# Fitting an antibody to a mycobacterial DNA-binding domain

The target was an excisionase-family DNA-binding domain from Mycobacteriaceae. Its site spanned helical residues W53, L56 and R57, strand residues T64, R65, R69 and R70, and loop residues R59, S63, G67 and R68.

Target sequence: MTVEANTLAAQIAALITAAQVATTPSPREPLVPTLFTVPEAAKHLRCAESTVWQLLRARELRSTRVGRRRFIPADAITEYLAGMSA

The binder was an antibody Fv, numbered here sequentially along each chain.

Starting heavy and light chains: VH: EVQLLESGPELVRLGASVKVSCKASGYTFTDSEFYWVKQSHGKSLEWIGYIDVEKDKTSYNQKFKGKATLTVDKSSSTAFMHLNSLTSEDSAVYYCARTDTLGPDPMEDDYWGQGTSVTVSS VL: DIVMTQAAPSVPVTPGESVSISCRSSKSLVDSEGISYLYWFLQRPGQSPQLLIYRASNRASGVPDRFSGSGSGTAFTLRISKVEAEDVGVYYCMQDVGDVSTFGGGTKLDVK

In silico complex, binder last:
Amino acid sequence: MTVEANTLAAQIAALITAAQVATTPSPREPLVPTLFTVPEAAKHLRCAESTVWQLLRARELRSTRVGRRRFIPADAITEYLAGMSA
Amino acid sequence: EVQLLESGPELVRLGASVKVSCKASGYTFTDSEFYWVKQSHGKSLEWIGYIDVEKDKTSYNQKFKGKATLTVDKSSSTAFMHLNSLTSEDSAVYYCARTDTLGPDPMEDDYWGQGTSVTVSS
Amino acid sequence: DIVMTQAAPSVPVTPGESVSISCRSSKSLVDSEGISYLYWFLQRPGQSPQLLIYRASNRASGVPDRFSGSGSGTAFTLRISKVEAEDVGVYYCMQDVGDVSTFGGGTKLDVK
Repeated sequence: MTVEANTLAAQIAALITAAQVATTPSPREPLVPTLFTVPEAAKHLRCAESTVWQLLRARELRSTRVGRRRFIPADAITEYLAGMSA
Repeated sequence: EVQLLESGPELVRLGASVKVSCKASGYTFTDSEFYWVKQSHGKSLEWIGYIDVEKDKTSYNQKFKGKATLTVDKSSSTAFMHLNSLTSEDSAVYYCARTDTLGPDPMEDDYWGQGTSVTVSS
Repeated sequence: DIVMTQAAPSVPVTPGESVSISCRSSKSLVDSEGISYLYWFLQRPGQSPQLLIYRASNRASGVPDRFSGSGSGTAFTLRISKVEAEDVGVYYCMQDVGDVSTFGGGTKLDVK
């Protein structure tokens, strides 16, 4: 009785997990953060590249450097847009 | 306006050390990389290394590893280059230069100090 | 390290003439987006170096339009049209591809 009930609960949990995986797009990105160039970030933000540079200098949009080249992490764009919430 | 003022001429003995300063003004110091260039008398420019002020991170030309050490002092907005174990081959003019880490091309806004003459005598 | 070669150590020129200065690199200076990280500097007598050209072909602020850069990959040219007496000095190419930059040996422009 209890063994069968635990097995059913495990099967239901597996079905819920599988359904959640099926409705969630599989990530194709590597485990490291996705990095955008300034032109790419400008496209995502629908603004001029000069606006992106202004945001970086004002510390309103976070960036990081790989070597001596500057990039914008994808989560920095998400943080910026969340701060602008309508 | 961005200005870089290097320390004055140095006359030093063989085997001694010297520390050259590069005082910066007219911009946010932490938005900068500083690089240093050696020019022996009558010779070409040699790139020594750079220091990223925000990350306090350096990279050196292989020729200058162990010879030069680059540091910054944020409180005085000053970049430093320390040269150890001086020989006659270290006699040169040393330039500091600043680039902007937050612009479309860091080199577009490149600024140079006036140069510091280091003369190593026996 | 990337070796930068300027084959001509000096070039004589008469004011009003045009001149070209060549620079070659031991490796390509082009990134994945097609940008060449090649820079041209002028050092006038007794002065600090001054940036003329960035990313192979872009004039720095305040640089006259008689200066132009061209080339890509491993071969680059600085052209000076209608040379003036004040253009005297040594011209250096520099690469800035990675964490270690290098200069060429320099080309002296000897304005007569």

Each candidate carried one mutation and was compared with the parent sequence, the best design up to that point. All structures and binding effects here were computed, not measured.

## Heavy CDR-H2 and the R65 strand

The first candidate changed heavy K to E at position 55, where the lysine had hydrogen-bonded to the backbone of target R65. The prediction was a probable improvement, and this became the parent sequence. The glutamate rested against R65, and heavy L102 gained contact with target L56. Swapping positive for negative charge plausibly suited the arginine-rich surface, even without a new salt bridge.

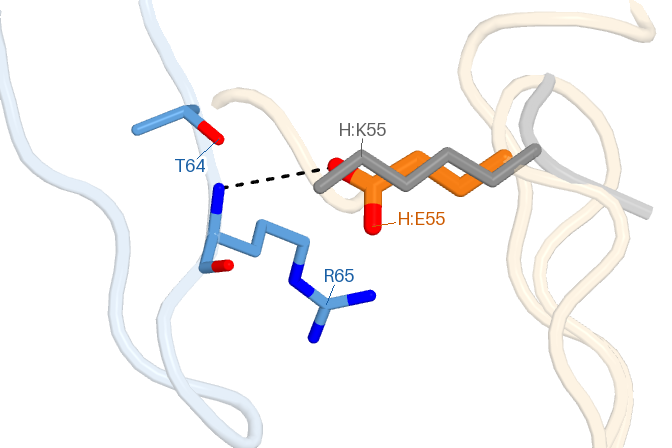
Heavy K to E at position 55 near target T64 and R65, with the old binder overlaid on the new pose (old side chain gray, new orange, target residues blue). In every panel, a dashed line is a polar contact in that particular model; the text follows the consensus of the predictions, so the two can differ.

## Heavy CDR-H3 and the light loops

In light CDR-L3, G to R at position 98 replaced a glycine that only grazed target R68. With it, modelled binding appeared unaffected, so the parent stayed. The arginine also only grazed R68, perhaps too loosely for its charge to matter.

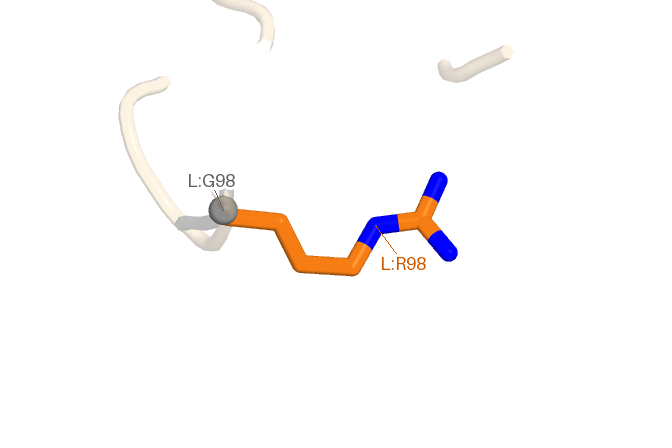
Light G to R at position 98, with the old binder overlaid on the new pose and no target residue close enough to draw.

Heavy L to V at position 102 shortened a CDR-H3 residue that lay against target L56, R57 and R70 and made a backbone hydrogen bond to R57. Carrying valine, the binder was predicted to bind like the parent, which was retained. Only the R70 contact disappeared, suggesting that leucine gained little from it.

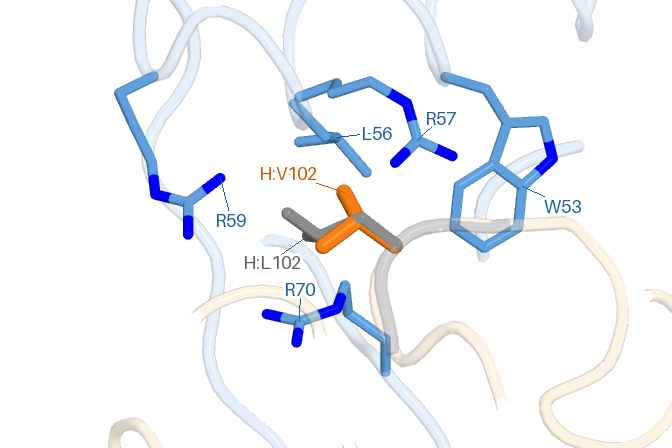
Heavy L to V at position 102, with target W53, L56, R57, R59 and R70.

Light S to A at position 28 altered a CDR-L1 residue with no lasting target contact. It left predicted affinity as it was and was not kept. Alanine made no steady contact either, so the lost hydroxyl probably had no role in binding.

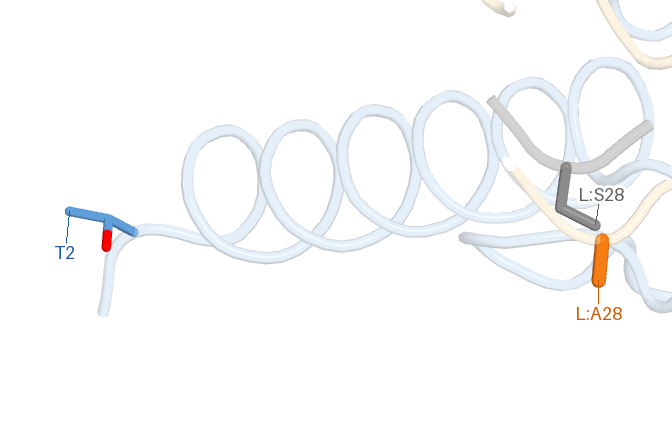
Light S to A at position 28, with target T2.

## Heavy CDR-H1 at R65 and R68

Heavy E to Y at position 33 replaced a glutamate that formed salt bridges with target R65 and R68. This candidate fell far below the parent in predicted binding and was dropped.

Tyrosine lay against both arginines but could not balance their charge. The pose shifted, and heavy D31 and D100 lost their salt bridges to target R57. A new bridge from heavy E54 to target R70 apparently could not compensate, suggesting that E33 helped position the whole binder.

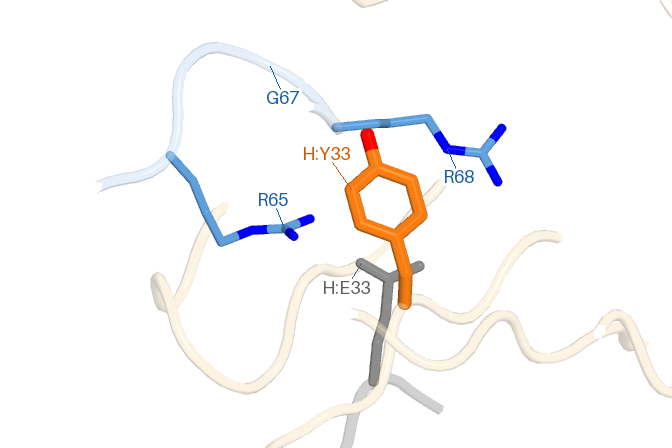
Heavy E to Y at position 33, with target R65, G67 and R68.

## The light chain beside R68 and R69

Light V to Y at position 97 enlarged a CDR-L3 residue that had no steady hold on the target. The computed result was a probable wash, and the parent stood. The ring just brushed target R69, likely too lightly to help.

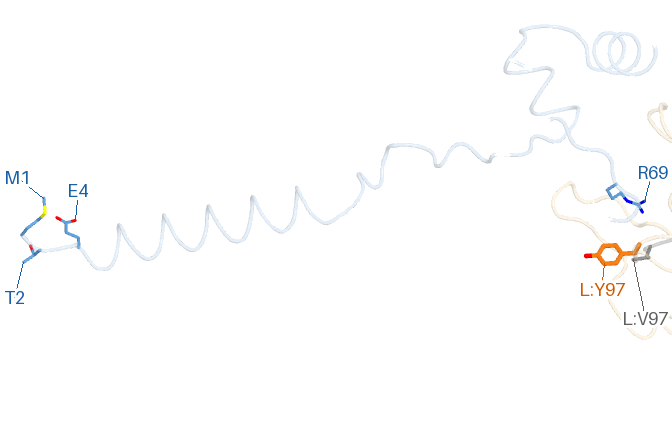
Light V to Y at position 97, with target M1, T2, E4 and R69.

Light Y to R at position 37 removed a CDR-L1 ring that rested on target R69. In its presence, predicted binding appeared diminished, so tyrosine stayed. The arginine still touched R69 but put like charges together, and heavy L102 lost contact with target L56. Repulsion probably replaced a favorable pairing of ring and cation.

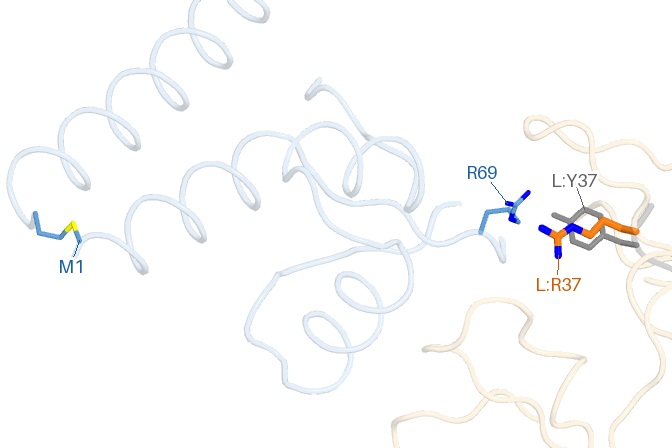
Light Y to R at position 37, with target M1 and R69.

Also in CDR-L1, light S to G at position 32 removed a side chain with no persistent target contact. The binder was expected to bind much as the parent did, and the mutation was set aside. Glycine formed no lasting contact either, consistent with a peripheral position.

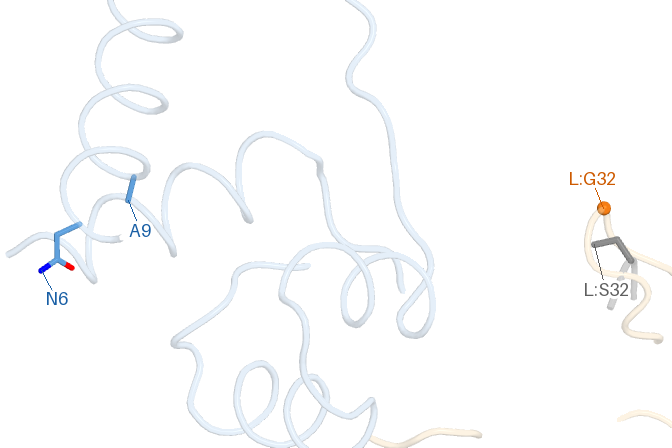
Light S to G at position 32, with target N6 and A9.

Light D to W at position 96 replaced the CDR-L3 aspartate that formed a salt bridge with target R68. It weakened predicted affinity and was discarded. Tryptophan leaned on R68, but the pose moved, breaking the bridges from heavy D31 to target R57 and heavy E54 to target R59. As at heavy position 33, a ring seemed a poor substitute for the acid.

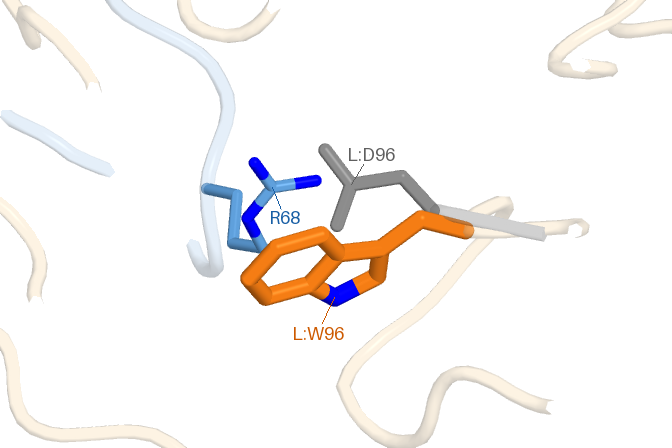
Light D to W at position 96, with target R68.

## Across the heavy and light contacts

Heavy D to T at position 52 removed a CDR-H2 salt bridge to target R65. This candidate matched the parent in modelled binding and did not replace it. Threonine scarcely reached R65, and heavy E55 and T101 no longer lay against that arginine. However, E55 gained a salt bridge to target R70, which may have offset the losses.

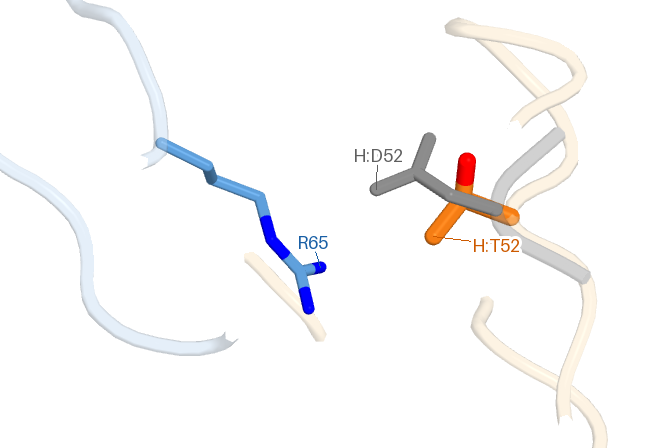
Heavy D to T at position 52, with target R65.

Light S to D at position 28 added charge where serine had no steady target contact. The prediction was another probable wash, leaving the parent in place. Aspartate found no partner, and heavy E55 slipped off target R65. Negative charge this far from the arginines seemed to offer nothing.

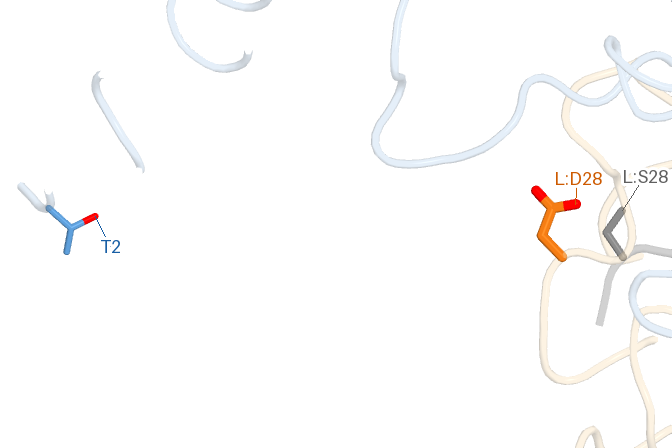
Light S to D at position 28, with target T2.

Heavy L to K at position 102 put a charge in place of the leucine touching target L56, R57 and R70. Computed binding appeared unchanged, and leucine stayed. Lysine preserved those contacts and the backbone bond to R57, while heavy T30 gained a hydrogen bond to target R59. These interactions may have balanced the like charge it brought near R59 and R70.

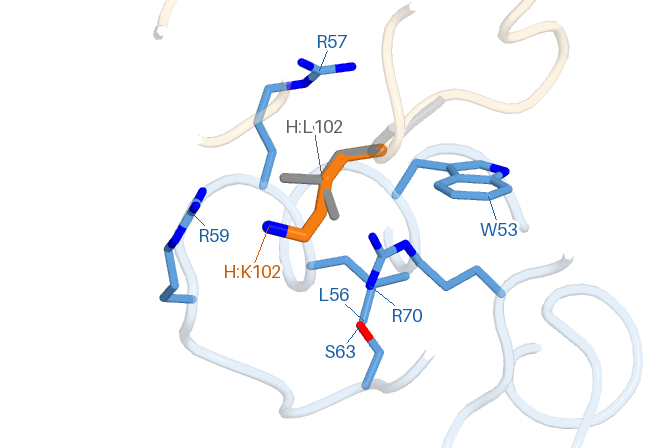
Heavy L to K at position 102, with target W53, L56, R57, R59, S63 and R70.

Light V to F at position 97 again replaced the valine that lacked steady target contact. Carrying it, the binder was predicted to perform like the parent, which remained. Like tyrosine, phenylalanine only skimmed target R69, so neither ring seemed placed to contribute.

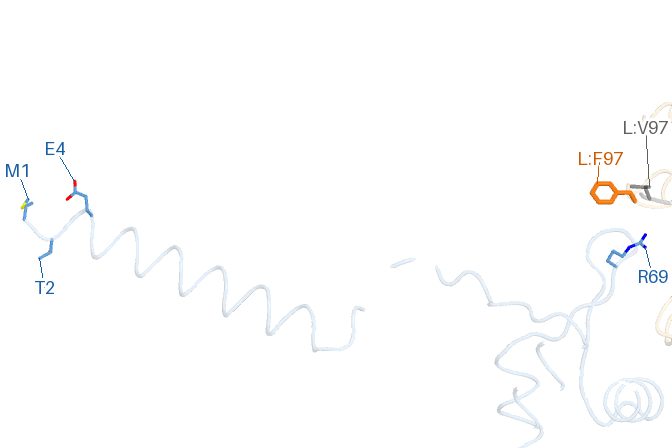
Light V to F at position 97, with target M1, T2, E4 and R69.

## Heavy CDR-H3 against the helix

Heavy P to I at position 104 replaced a proline resting on target W53. This lowered predicted affinity, and proline was kept. Isoleucine still touched W53, but heavy L102 lost target L56 and heavy E55 lost target R65. Proline's rigid ring may have held the loop in a useful shape.

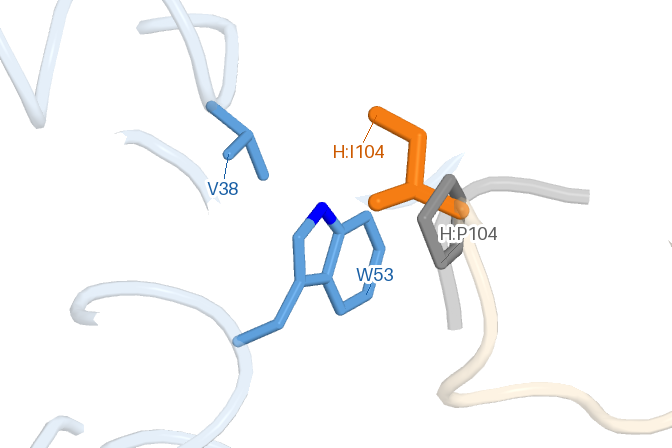
Heavy P to I at position 104, with target V38 and W53.

Heavy G to T at position 103 added a side chain where glycine just brushed target W53 and R57. This candidate outperformed the parent in predicted binding and became the new parent sequence. Threonine touched the same residues just as lightly, so the contacts did not explain the gain. Reduced loop flexibility was one possibility.

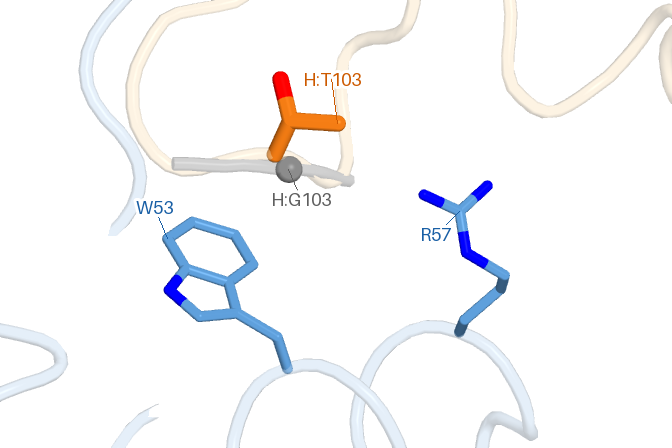
Heavy G to T at position 103, with target W53 and R57.

Heavy D to E at position 100 lengthened the acid that formed a salt bridge with target R57. The prediction was a large impairment, and the mutation was dropped.

Glutamate made no steady target contact. Heavy D31 also lost its bridge to R57, heavy T101 lost a hydrogen bond to target R70, and heavy L102 came off target L56. Since the charge was unchanged, the extra methylene probably spoiled a precise fit.

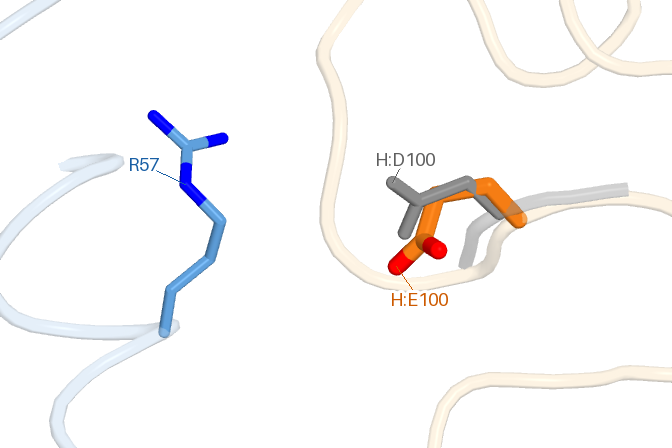
Heavy D to E at position 100, with target R57.

Heavy L to Y at position 102 put a ring in place of the leucine lying against target L56, R57 and R70. With tyrosine, modelled binding appeared enhanced, and the mutation was carried forward.

Tyrosine kept those contacts and the backbone bond to R57, and also reached target R59. Heavy T30 gained a backbone hydrogen bond to R59, while heavy K57 lost its bond to the backbone of target G67. A broad, uncharged ring plausibly covered these arginines better than leucine or valine, without lysine's repulsion.

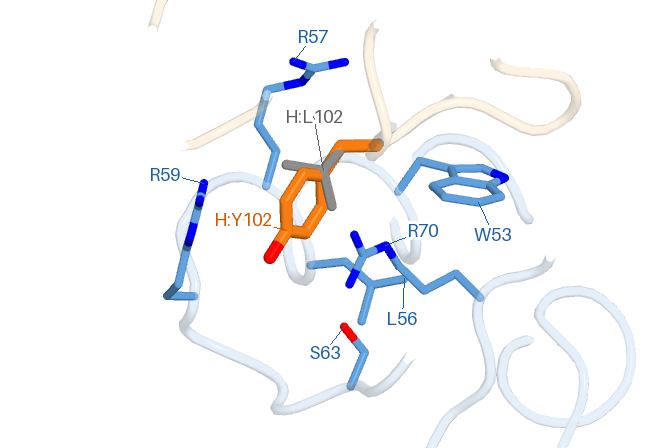
Heavy L to Y at position 102, with target W53, L56, R57, R59, S63 and R70.

## The assembled interface

The best design combined three heavy mutations: K to E at position 55, G to T at position 103 and L to Y at position 102. It was predicted to bind far better than the starting design, with a confidently modelled interface.

Final heavy and light chains: VH: EVQLLESGPELVRLGASVKVSCKASGYTFTDSEFYWVKQSHGKSLEWIGYIDVEEDKTSYNQKFKGKATLTVDKSSSTAFMHLNSLTSEDSAVYYCARTDTYTPDPMEDDYWGQGTSVTVSS VL: DIVMTQAAPSVPVTPGESVSISCRSSKSLVDSEGISYLYWFLQRPGQSPQLLIYRASNRASGVPDRFSGSGSGTAFTLRISKVEAEDVGVYYCMQDVGDVSTFGGGTKLDVK

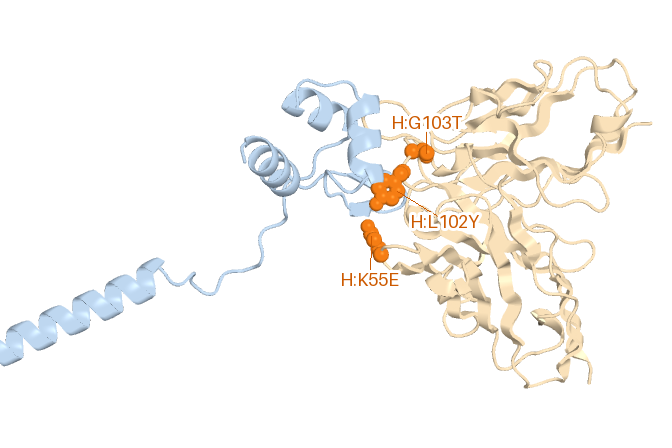
The final complex, with the target pale blue, the binder pale orange and side chains that differ from the start as orange spheres.

## What this target wants

The predictions favored well-placed acids facing the target's arginines: heavy E33 at R65 and R68, light D96 at R68, and specifically aspartate at heavy 100 for R57. Heavy D31 and E54 added salt bridges around R57 and R59, though neither was mutated. Heavy D52 was replaceable by threonine, and glutamate was preferred to lysine at heavy 55.

They also favored tyrosine at heavy 102 across target L56, R57, R59 and R70, threonine at heavy 103, proline at heavy 104 against target W53, and tyrosine at light 37 against target R69.

The mutations tried at light 28, 32, 97 and 98 made little predicted difference. The changes to avoid, by these predictions, were trading the acids at heavy 33 or light 96 for rings, lengthening heavy D100, swapping heavy P104 for isoleucine, and setting a positive charge against target R69.